The site on this target, an immunity protein 45 domain-containing protein from Gammaproteobacteria, is almost all loop. Leucine, tyrosine and tryptophan side chains lie among lysines, aspartates and exposed peptide groups, so a binder has to cover greasy surface while satisfying the polar atoms beside it. Our binder is an antibody Fv, numbered sequentially along each chain. All the complexes here are modelled, and every binding outcome is predicted from them rather than measured.

Target sequence: MKLVDCNMDWFPHGTVFRLPGKYPYENLVDFMVYDPAITDRGQGLMVSSGYKAGLILVLLPKESSTKGDLYRHSIEKNWLIKNWSQWVYPECPVSEVYVSEGYNAEPISMALT

Starting design: VH: EVQLVQSGAEVKKPGASVKVSCKASGYTFTSYWIYWVRQAPGQGLEWIGEIDPGDGSANFNEKFKSRATLTVDTSTSTAYLELSSLRSEDTAVYYCARLTEHSYWGQGTLVTVSS VL: DIQMTQSPSSLSASVGDRVTITCKASQNVHSMLAWFQQKPGKAPKGLIYSASILFSGVPSRFSGSGSGTDFTLTISSLQPEDFATYYCQQGYGEDYTFGQGTKVEIK

Computed backbone of the complex, before any changes:
């Protein structure tokens, strides 16, 4: 589902943004929301796909996060849309970004042979 | 040592206001939000709101938004909850808390609203 | 408004029992869920935040799991000090809402 059209108001850790990438990324690149564990910053985005997987893309400012200390582990949708060009990836318009709640992994089957 | 010390019990009449204080010590007051929760006798917990002492921004439970005010005084490291237009159903113990990876709570303040 | 429904409302258990308490949200709250413990006459105590992360100083016999709408608090081996009321709270909505509570009593 597209980021601009989704019904989520906040994006917690593990949320994945998939979008068209330009060099040095592949034609599709994933950015994942993560906890930078830094008290004077908001959430982080890391590259979670391709050759650059594990690269810290950006540490977002404190105002990008949901309010309150107990539940402040999410990026506010409206802030992210408004600030995408300045803070995240201006090479892709925010209208072309897709969002998912995270990666799904299938359980390991005991019947594997 | 982190401590949150609340003001004493209050008895109020319907229609009055009450102001509960929560004095913080043992940490940098402006770096952490203060949460407010209440519990009516024999009932469960109810979130009232939260305030950032750093800039005074606050979030409220919609149920209380028209009657509740959250403020801070950074010079005394004290947070305040004021609840106006009191009703008998506002009778409860009121708690302040600082909740991050640590759970620090005030001792509670009983507010009794009776005619 | 997001409603949180706990099950069971009460249970009786013996020291050493494995206890599970569930919390169901009326809509997706992702992992923005916390668990609290409260003993009579005392302030609540945080146990779990972000659905599965222990608050500092909480014993490892406590664990939380789930995401979205269905959450579980587990006590792997109940101790005498664990007899209390347990509440979940969601923090995804603009109104943070608690479940109605689950009382854990001595059998």
């Amino acid at each position: 589902m597209k980021l601009v059209d989704c019904n989520m108001d906040w994006f917690p850790h593990g949320t994945v943004f998939r979008l068209p990438g330009k060099y040095p990324y592949e034609n599709l690149v994933d950015f994942m929301v993560y906890d930078p564990a830094i008290t004077d910053r908001g959430q982080g985005l890391m590259v979670s796909s391709g050759y650059k997987a594990g690269l810290i893309l950006v540490l977002l400012p404190k105002e990008s996060s949901t309010k309150g200390d107990l539940y402040r582990h999410s990026i506010e949708k409206n802030w992210l849309i408004k600030n995408w060009s300045q803070w995240v990836y201006p090479e892709c318009p925010v209208s072309e970004v897709y969002v998912s709640e995270g990666y799904n992994a299938e359980p390991i089957s005991m019947a594997l042979t | 040592e982190v401590q949150l010390v609340q003001s004493g019990a209050e008895v109020k009449k319907p229609g009055a206001s009450v102001k509960v204080s929560c004095k913080a010590s043992g940490y940098t007051f402006t770096s952490y939000w203060i949460y407010w929760v209440r519990q009516a006798p024999g009932q469960g917990l109810e979130w009232i709101g939260e305030i950032d002492p750093g800039d005074g921004s606050a979030n409220f439970n919609e149920k209380f938004k028209s009657r509740a005010t959250l403020t801070v005084d950074t010079s005394t490291s004290t947070a305040y909850l004021e609840l106006s237009s009191l009703r008998s159903e506002d009778t409860a113990v009121y708690y302040c808390a600082r909740l991050t990876e640590h759970s620090y709570w005030g001792q509670g303040t009983l507010v009794t609203v009776s005619s | 408004d997001i409603q949180m429904t706990q099950s069971p409302s009460s249970l009786s258990a013996s020291v050493g029992d494995r206890v599970t308490i569930t919390c169901k949200a009326s809509q997706n709250v992702h992992s923005m869920l916390a668990w609290f413990q409260q003993k009579p006459g005392k302030a609540p105590k945080g146990l779990i935040y972000s659905a599965s992360i222990l608050f500092s100083g909480v014993p490892s016999r406590f664990s939380g799991s789930g995401s979205g709408t269905d959450f579980t608090l587990t006590i792997s081996s109940l101790q005498p000090e664990d007899f209390a009321t347990y509440y979940c709270q969601q923090g995804y909505g603009e109104d943070y809402t608690f479940g109605q509570g689950t009382k854990v009593e001595i059998k």

Binder residues are labelled heavy or light throughout. At the start, heavy W33 lies against target K67, G68 and D69. Heavy Y35 and L99 and light Y49 and F55 surround target L70, while light A34, Q89 and Y96 meet target Y71. Light H30 and Y92 reach a second target loop, around W10. Each candidate is made from, and compared with, the working design, the best so far.

## Candidate 1: heavy E50L

Introducing heavy E50L is predicted to lower binding to the target. This CDR-H2 glutamate has no consistent target contact, yet with leucine the complex cannot be placed reliably. The contacts do not explain the loss, and the glutamate stays.

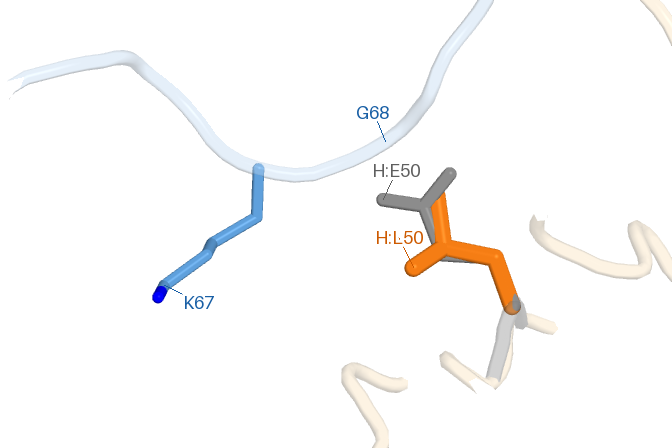
Heavy E50L overlaid on the earlier pose near target K67 and G68, with the old side chain gray, the new one orange and target residues blue. Here and below, any dashes link polar atoms that lie close in one sampled model; the text goes by what most predictions agree on, which may be fewer bonds.

## Candidate 2: light Y92I/E94D

The light Y92I/E94D change decreases the binder's predicted affinity. In CDR-L3, light Y92 rests on target W10 and light E94 only grazes it; the mutant has no dependable pose. A branched isoleucine may cover the indole less well than tyrosine, but neither mutation is tested alone. Both are dropped.

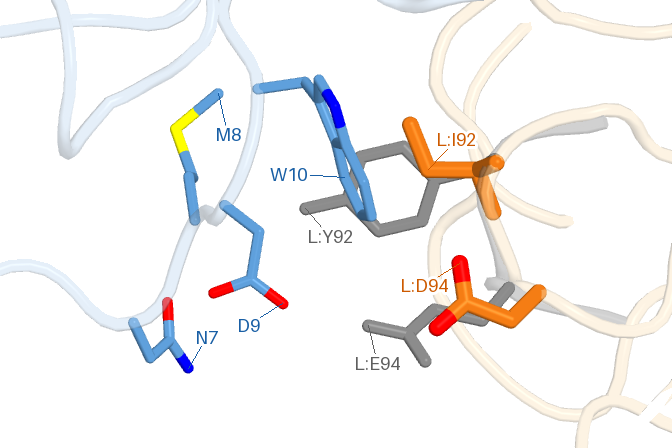
Light Y92I/E94D overlaid on the earlier pose, beside target N7, M8, D9 and W10.

## Candidate 3: heavy W33P, light Y92I

In this model, heavy W33P with light Y92I appears to leave the binder worse at binding, and its placement becomes uncertain. Heavy W33, in CDR-H1, covers target K67 to D69 and hydrogen-bonds to D69 through its backbone. Proline has neither the broad ring nor a backbone NH, a plausible cost, though light Y92I may contribute. The starting design stands.

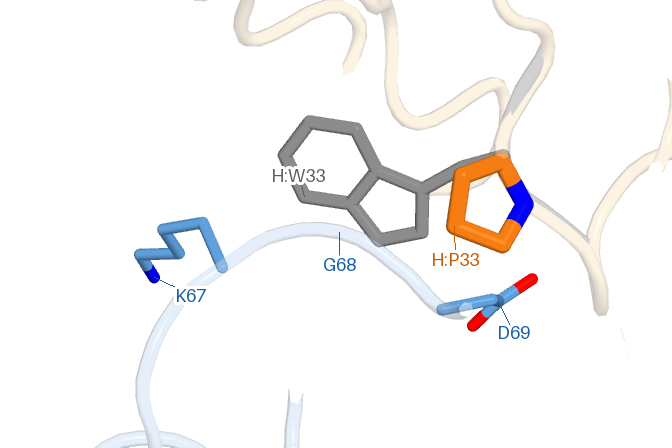
Heavy W33P overlaid on the earlier pose, with target K67, G68 and D69.

## Candidate 4: heavy Y35F

The predicted effect of heavy Y35F on binding is positive. This CDR-H1 ring keeps its packing against target L70 but gives up hydrogen bonds to the backbone of D69 and L70. Heavy E50 and N59 now bond to the target backbone at G68 and T66 respectively, and light M32 meets target K67, while light Y49 eases off L70. Removing the hydroxyl probably lets the loop seat differently. This becomes the working design.

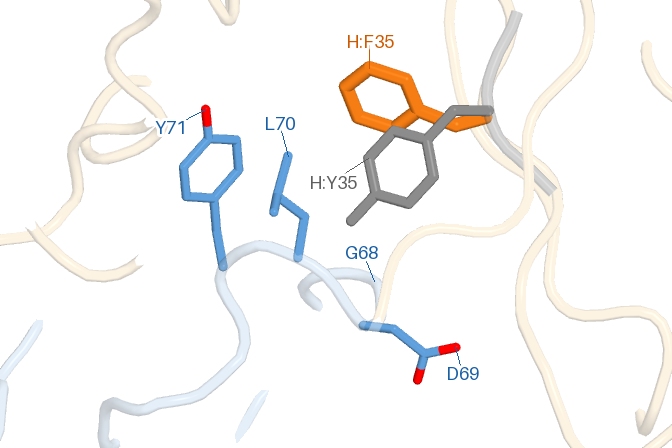
Heavy Y35F with target G68, D69, L70 and Y71.

## Candidate 5: heavy Y32R/N59Q, light Y49M/G91F

Introducing heavy Y32R/N59Q and light Y49M/G91F is expected to lower binding sharply, and no reliable pose emerges. Heavy Y32 and light Y49 were marginal contacts, but heavy N59 bonded to the backbone of target T66, and the light G91 backbone to target K67. I suspect phenylalanine crowds the glycine's space, although any of the four could be responsible. None is kept.

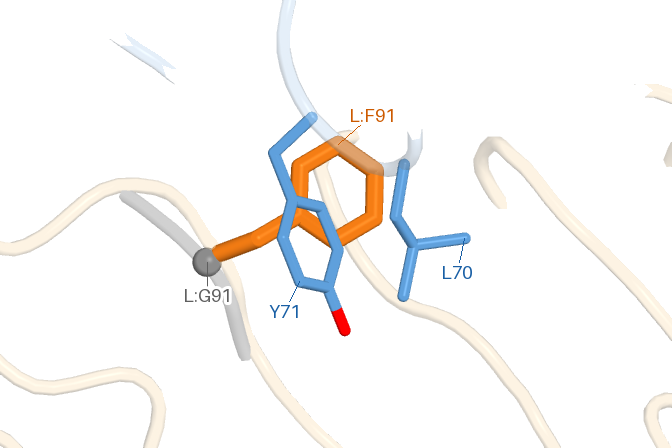
Light G91F overlaid on the earlier pose, with target L70 and Y71.

## Candidate 6: heavy E50D, light A34Y

Heavy E50D with light A34Y greatly decreases predicted affinity, leaving the binding geometry unresolved. Aspartate may be too short to reach the backbone of target G68 as heavy E50 does. Light A34 already sits against target L70 and Y71, so a tyrosine there probably lacks room. The pair is discarded.

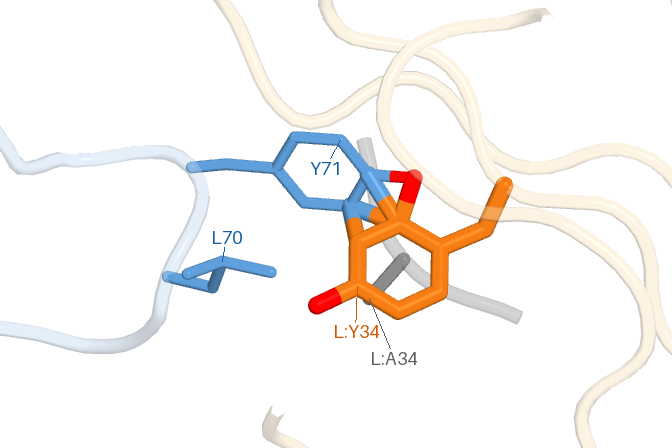
Light A34Y with target L70 and Y71.

## Candidate 7: heavy Y32K/W33S

In this model, heavy Y32K/W33S leaves the binder far worse at binding, with no trustworthy placement. Heavy Y32 only brushes target D69, so the likelier cause is losing the tryptophan across target K67 to D69, a surface serine cannot supply. That fits candidate 3, though neither isolates it. The working design is unchanged.

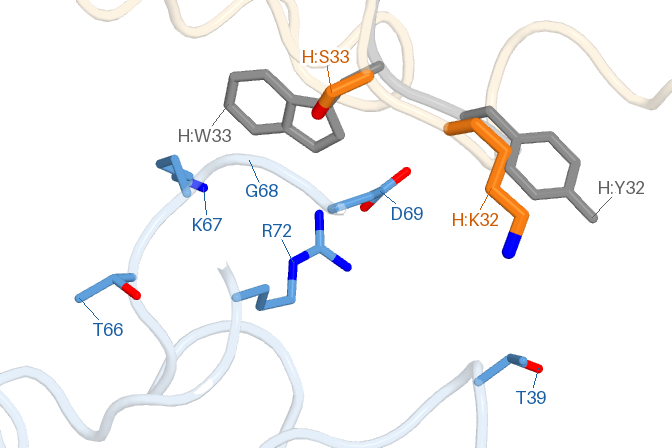
Heavy Y32K/W33S with target T39, T66 to D69 and R72.

## Candidate 8: heavy T100L, light Y92R

The computed effect of heavy T100L with light Y92R is positive. In CDR-H3, leucine lies against target D69 as threonine did, offering more nonpolar surface. The arginine gives up tyrosine's packing on target W10 and its bonds to D9 and K67, instead bonding to the W10 backbone and touching P12.

The pose shifts: heavy N59 moves its bond from target T66 to K67, heavy E50 and L99 lose theirs to the target backbone, and light N28 and M32 gain packing on target E101 and P12. The credit cannot be divided, and both mutations carry forward.

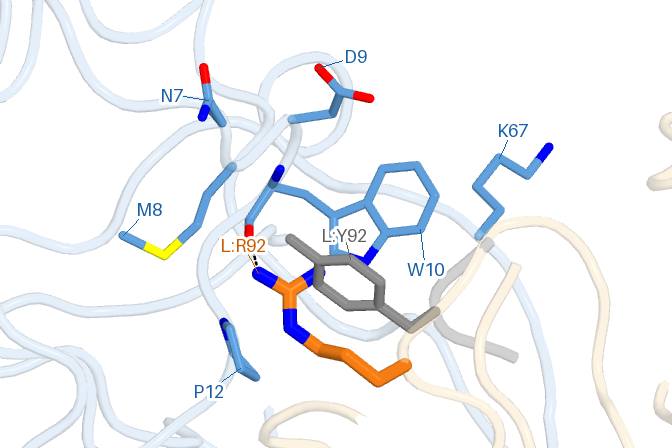
Light Y92R with target N7 to W10, P12 and K67.

## Candidate 9: light H30Q/R92Y

Introducing light H30Q/R92Y is predicted to raise binding. In CDR-L1, histidine lay against target P12 and E101; glutamine instead lies against M8 and W10 and bonds to the backbone of D9 and W10. Its amide, both donor and acceptor, seems well suited to an exposed loop. The restored light Y92 engages target D9, W10 and K67.

The pose moves again. Light N28 leaves target E101, heavy E50 and N59 recover target G68 and T66, and heavy D52 forms a salt bridge with target K62. We keep both mutations.

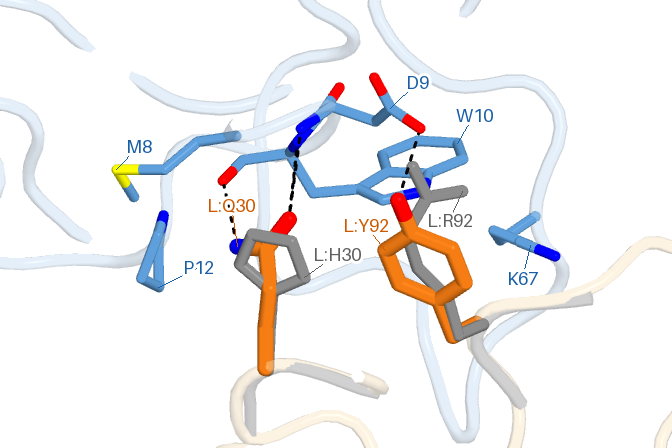
Light H30Q/R92Y with target M8, D9, W10, P12 and K67, the old binder overlaid on the new pose.

## Candidate 10: light Q90I/G91F

The light Q90I/G91F change strongly decreases predicted affinity, and the model settles on no clear pose. Light Q90 hardly reaches target Y71, whereas the light G91 backbone bonds to target K67. As in candidate 5, bulk in place of glycine is suspect, though losing the glutamine could also distort CDR-L3. Neither is retained.

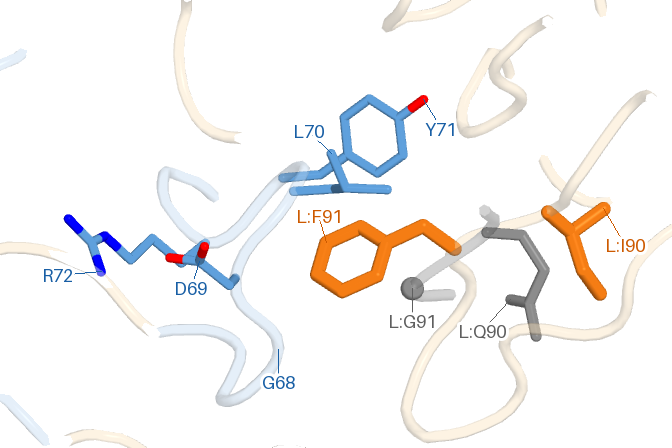
Light Q90I/G91F with target G68 to R72.

## Candidate 11: light L33Y

In this model, light L33Y appears to leave the binder no better or worse at binding. Either side chain at this CDR-L1 position makes only glancing contact with target Y71, so the interface presumably changes little. The working design keeps leucine.

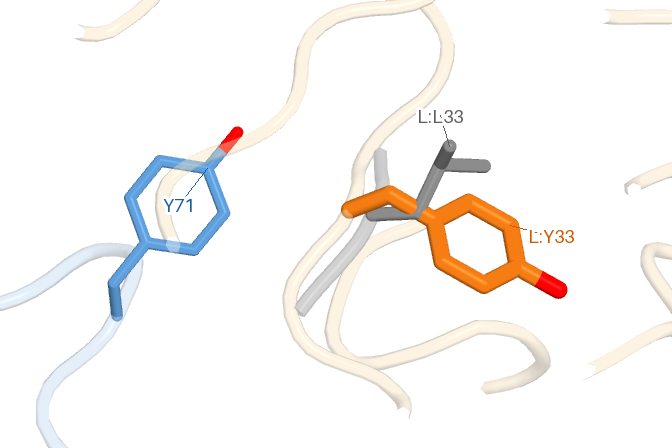
Light L33Y with target Y71.

## Candidate 12: heavy S31D/Y32D, light Y49H/F55L

The predicted effect of heavy S31D/Y32D with light Y49H/F55L is positive. At framework position light 49, histidine keeps tyrosine's packing against target H73 and adds a hydrogen bond. Light L55 loses the phenylalanine's contact with target L70, while light F36 gains one.

Heavy D31 loses serine's faint contact with target T39, and heavy D32 puts a negative charge near target D69, which should be unfavorable. The light-chain changes are the likelier benefit, but that is inference, and all four carry forward.

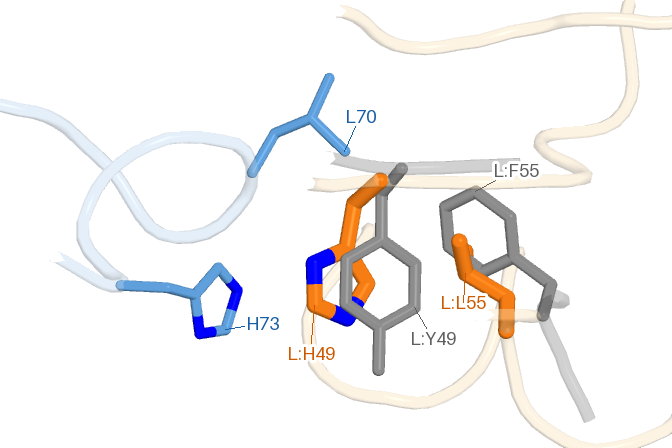
Light Y49H/F55L with target L70 and H73.

## Candidate 13: heavy E50L/N59E, light Q30Y/Y92Q

Introducing heavy E50L/N59E and light Q30Y/Y92Q is expected to lower binding steeply, and yields no credible pose. Heavy E50 and N59 held the target backbone at G68 and T66, while light Q30 and Y92 held the loop around target W10. Leucine's side chain cannot hydrogen-bond, and glutamate lacks asparagine's donor. Disturbing both loops is probably too much, and the set is rejected.

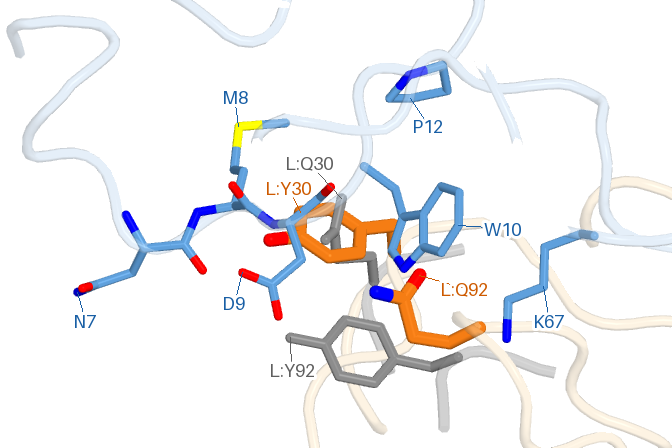
Light Q30Y/Y92Q overlaid on the earlier pose, with target N7 to W10, P12 and K67.

## Candidate 14: heavy F35Y, light S50A

Heavy F35Y with light S50A decreases predicted affinity. The tyrosine still touches target L70 but does not recover its original hydrogen bonds. In CDR-L2, alanine loses serine's slight contact with target H73; light H49 also lets go of H73, and light Q30 stops packing against target W10. This agrees with candidate 4, though light S50A may share the blame. Both are dropped.

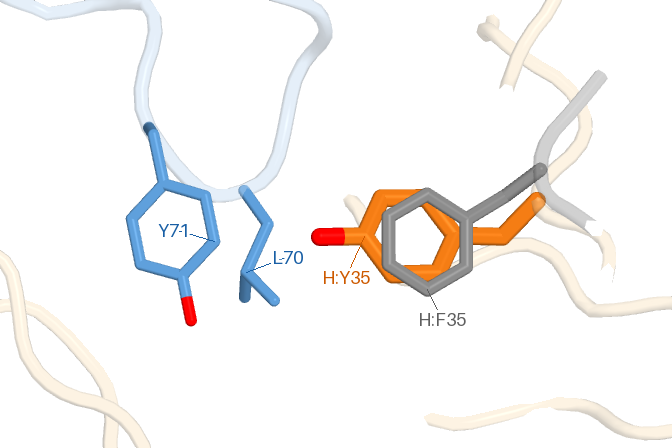
Heavy F35Y with target L70 and Y71.

## Candidate 15: heavy D52Y/N59R, light A34P/Y96R

In this model, heavy D52Y/N59R with light A34P/Y96R leaves the binder much worse at binding, without a well-defined pose. The heavy mutations replace the partners of target K62 and T66. Light A34 and Y96 both lined target Y71, and an arginine at light 96 may also repel target K67. These costs cannot be separated, and none of the mutations is kept.

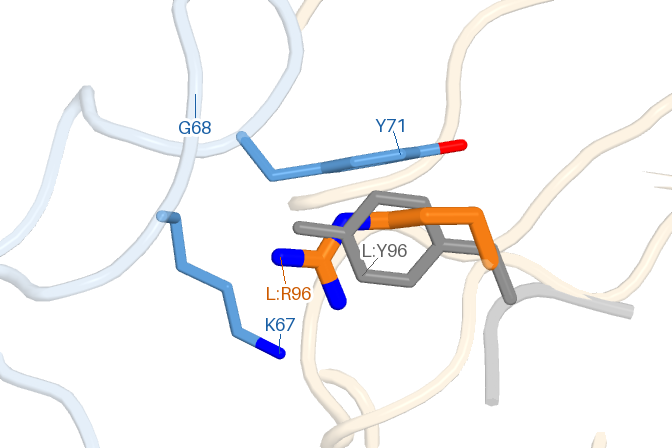
Light Y96R overlaid on the earlier pose, with target K67, G68 and Y71.

## The final design and what the target wants

The best design is candidate 12, carrying heavy S31D/Y32D/Y35F/T100L and light H30Q/Y49H/F55L. It is predicted to bind far better than the start, with a confidently modelled interface.

Final design: VH: EVQLVQSGAEVKKPGASVKVSCKASGYTFTDDWIFWVRQAPGQGLEWIGEIDPGDGSANFNEKFKSRATLTVDTSTSTAYLELSSLRSEDTAVYYCARLLEHSYWGQGTLVTVSS VL: DIQMTQSPSSLSASVGDRVTITCKASQNVQSMLAWFQQKPGKAPKGLIHSASILLSGVPSRFSGSGSGTDFTLTISSLQPEDFATYYCQQGYGEDYTFGQGTKVEIK

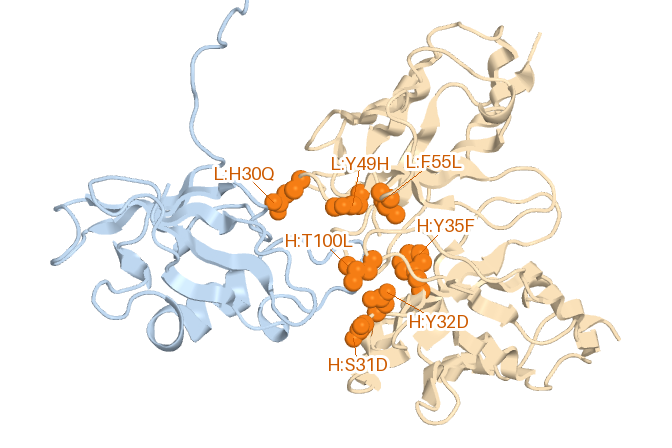
The whole final complex, with the target pale blue, the binder pale orange and side chains that differ from the start as orange spheres.

The predictions favor a close-fitting, largely nonpolar lining around target L70 and Y71, supplied by heavy F35 and L99 and light A34, F36 and Y96, with light Q89 hydrogen-bonding to Y71. Heavy W33 provides a broad ring across target K67 to D69. Phenylalanine over tyrosine at heavy 35 is the only gain isolated to a single mutation.

Around that core, the models favor polar side chains of suitable reach: heavy E50 and N59 for the target backbone, heavy D52 for target K62, light H49 for target H73, and light Q30 with Y92 for the target W10 loop. They argue against bulk at light 34 and 91, removing the ring at heavy 33, and replacing several of these polar partners at once, although those warnings all come from combined mutations.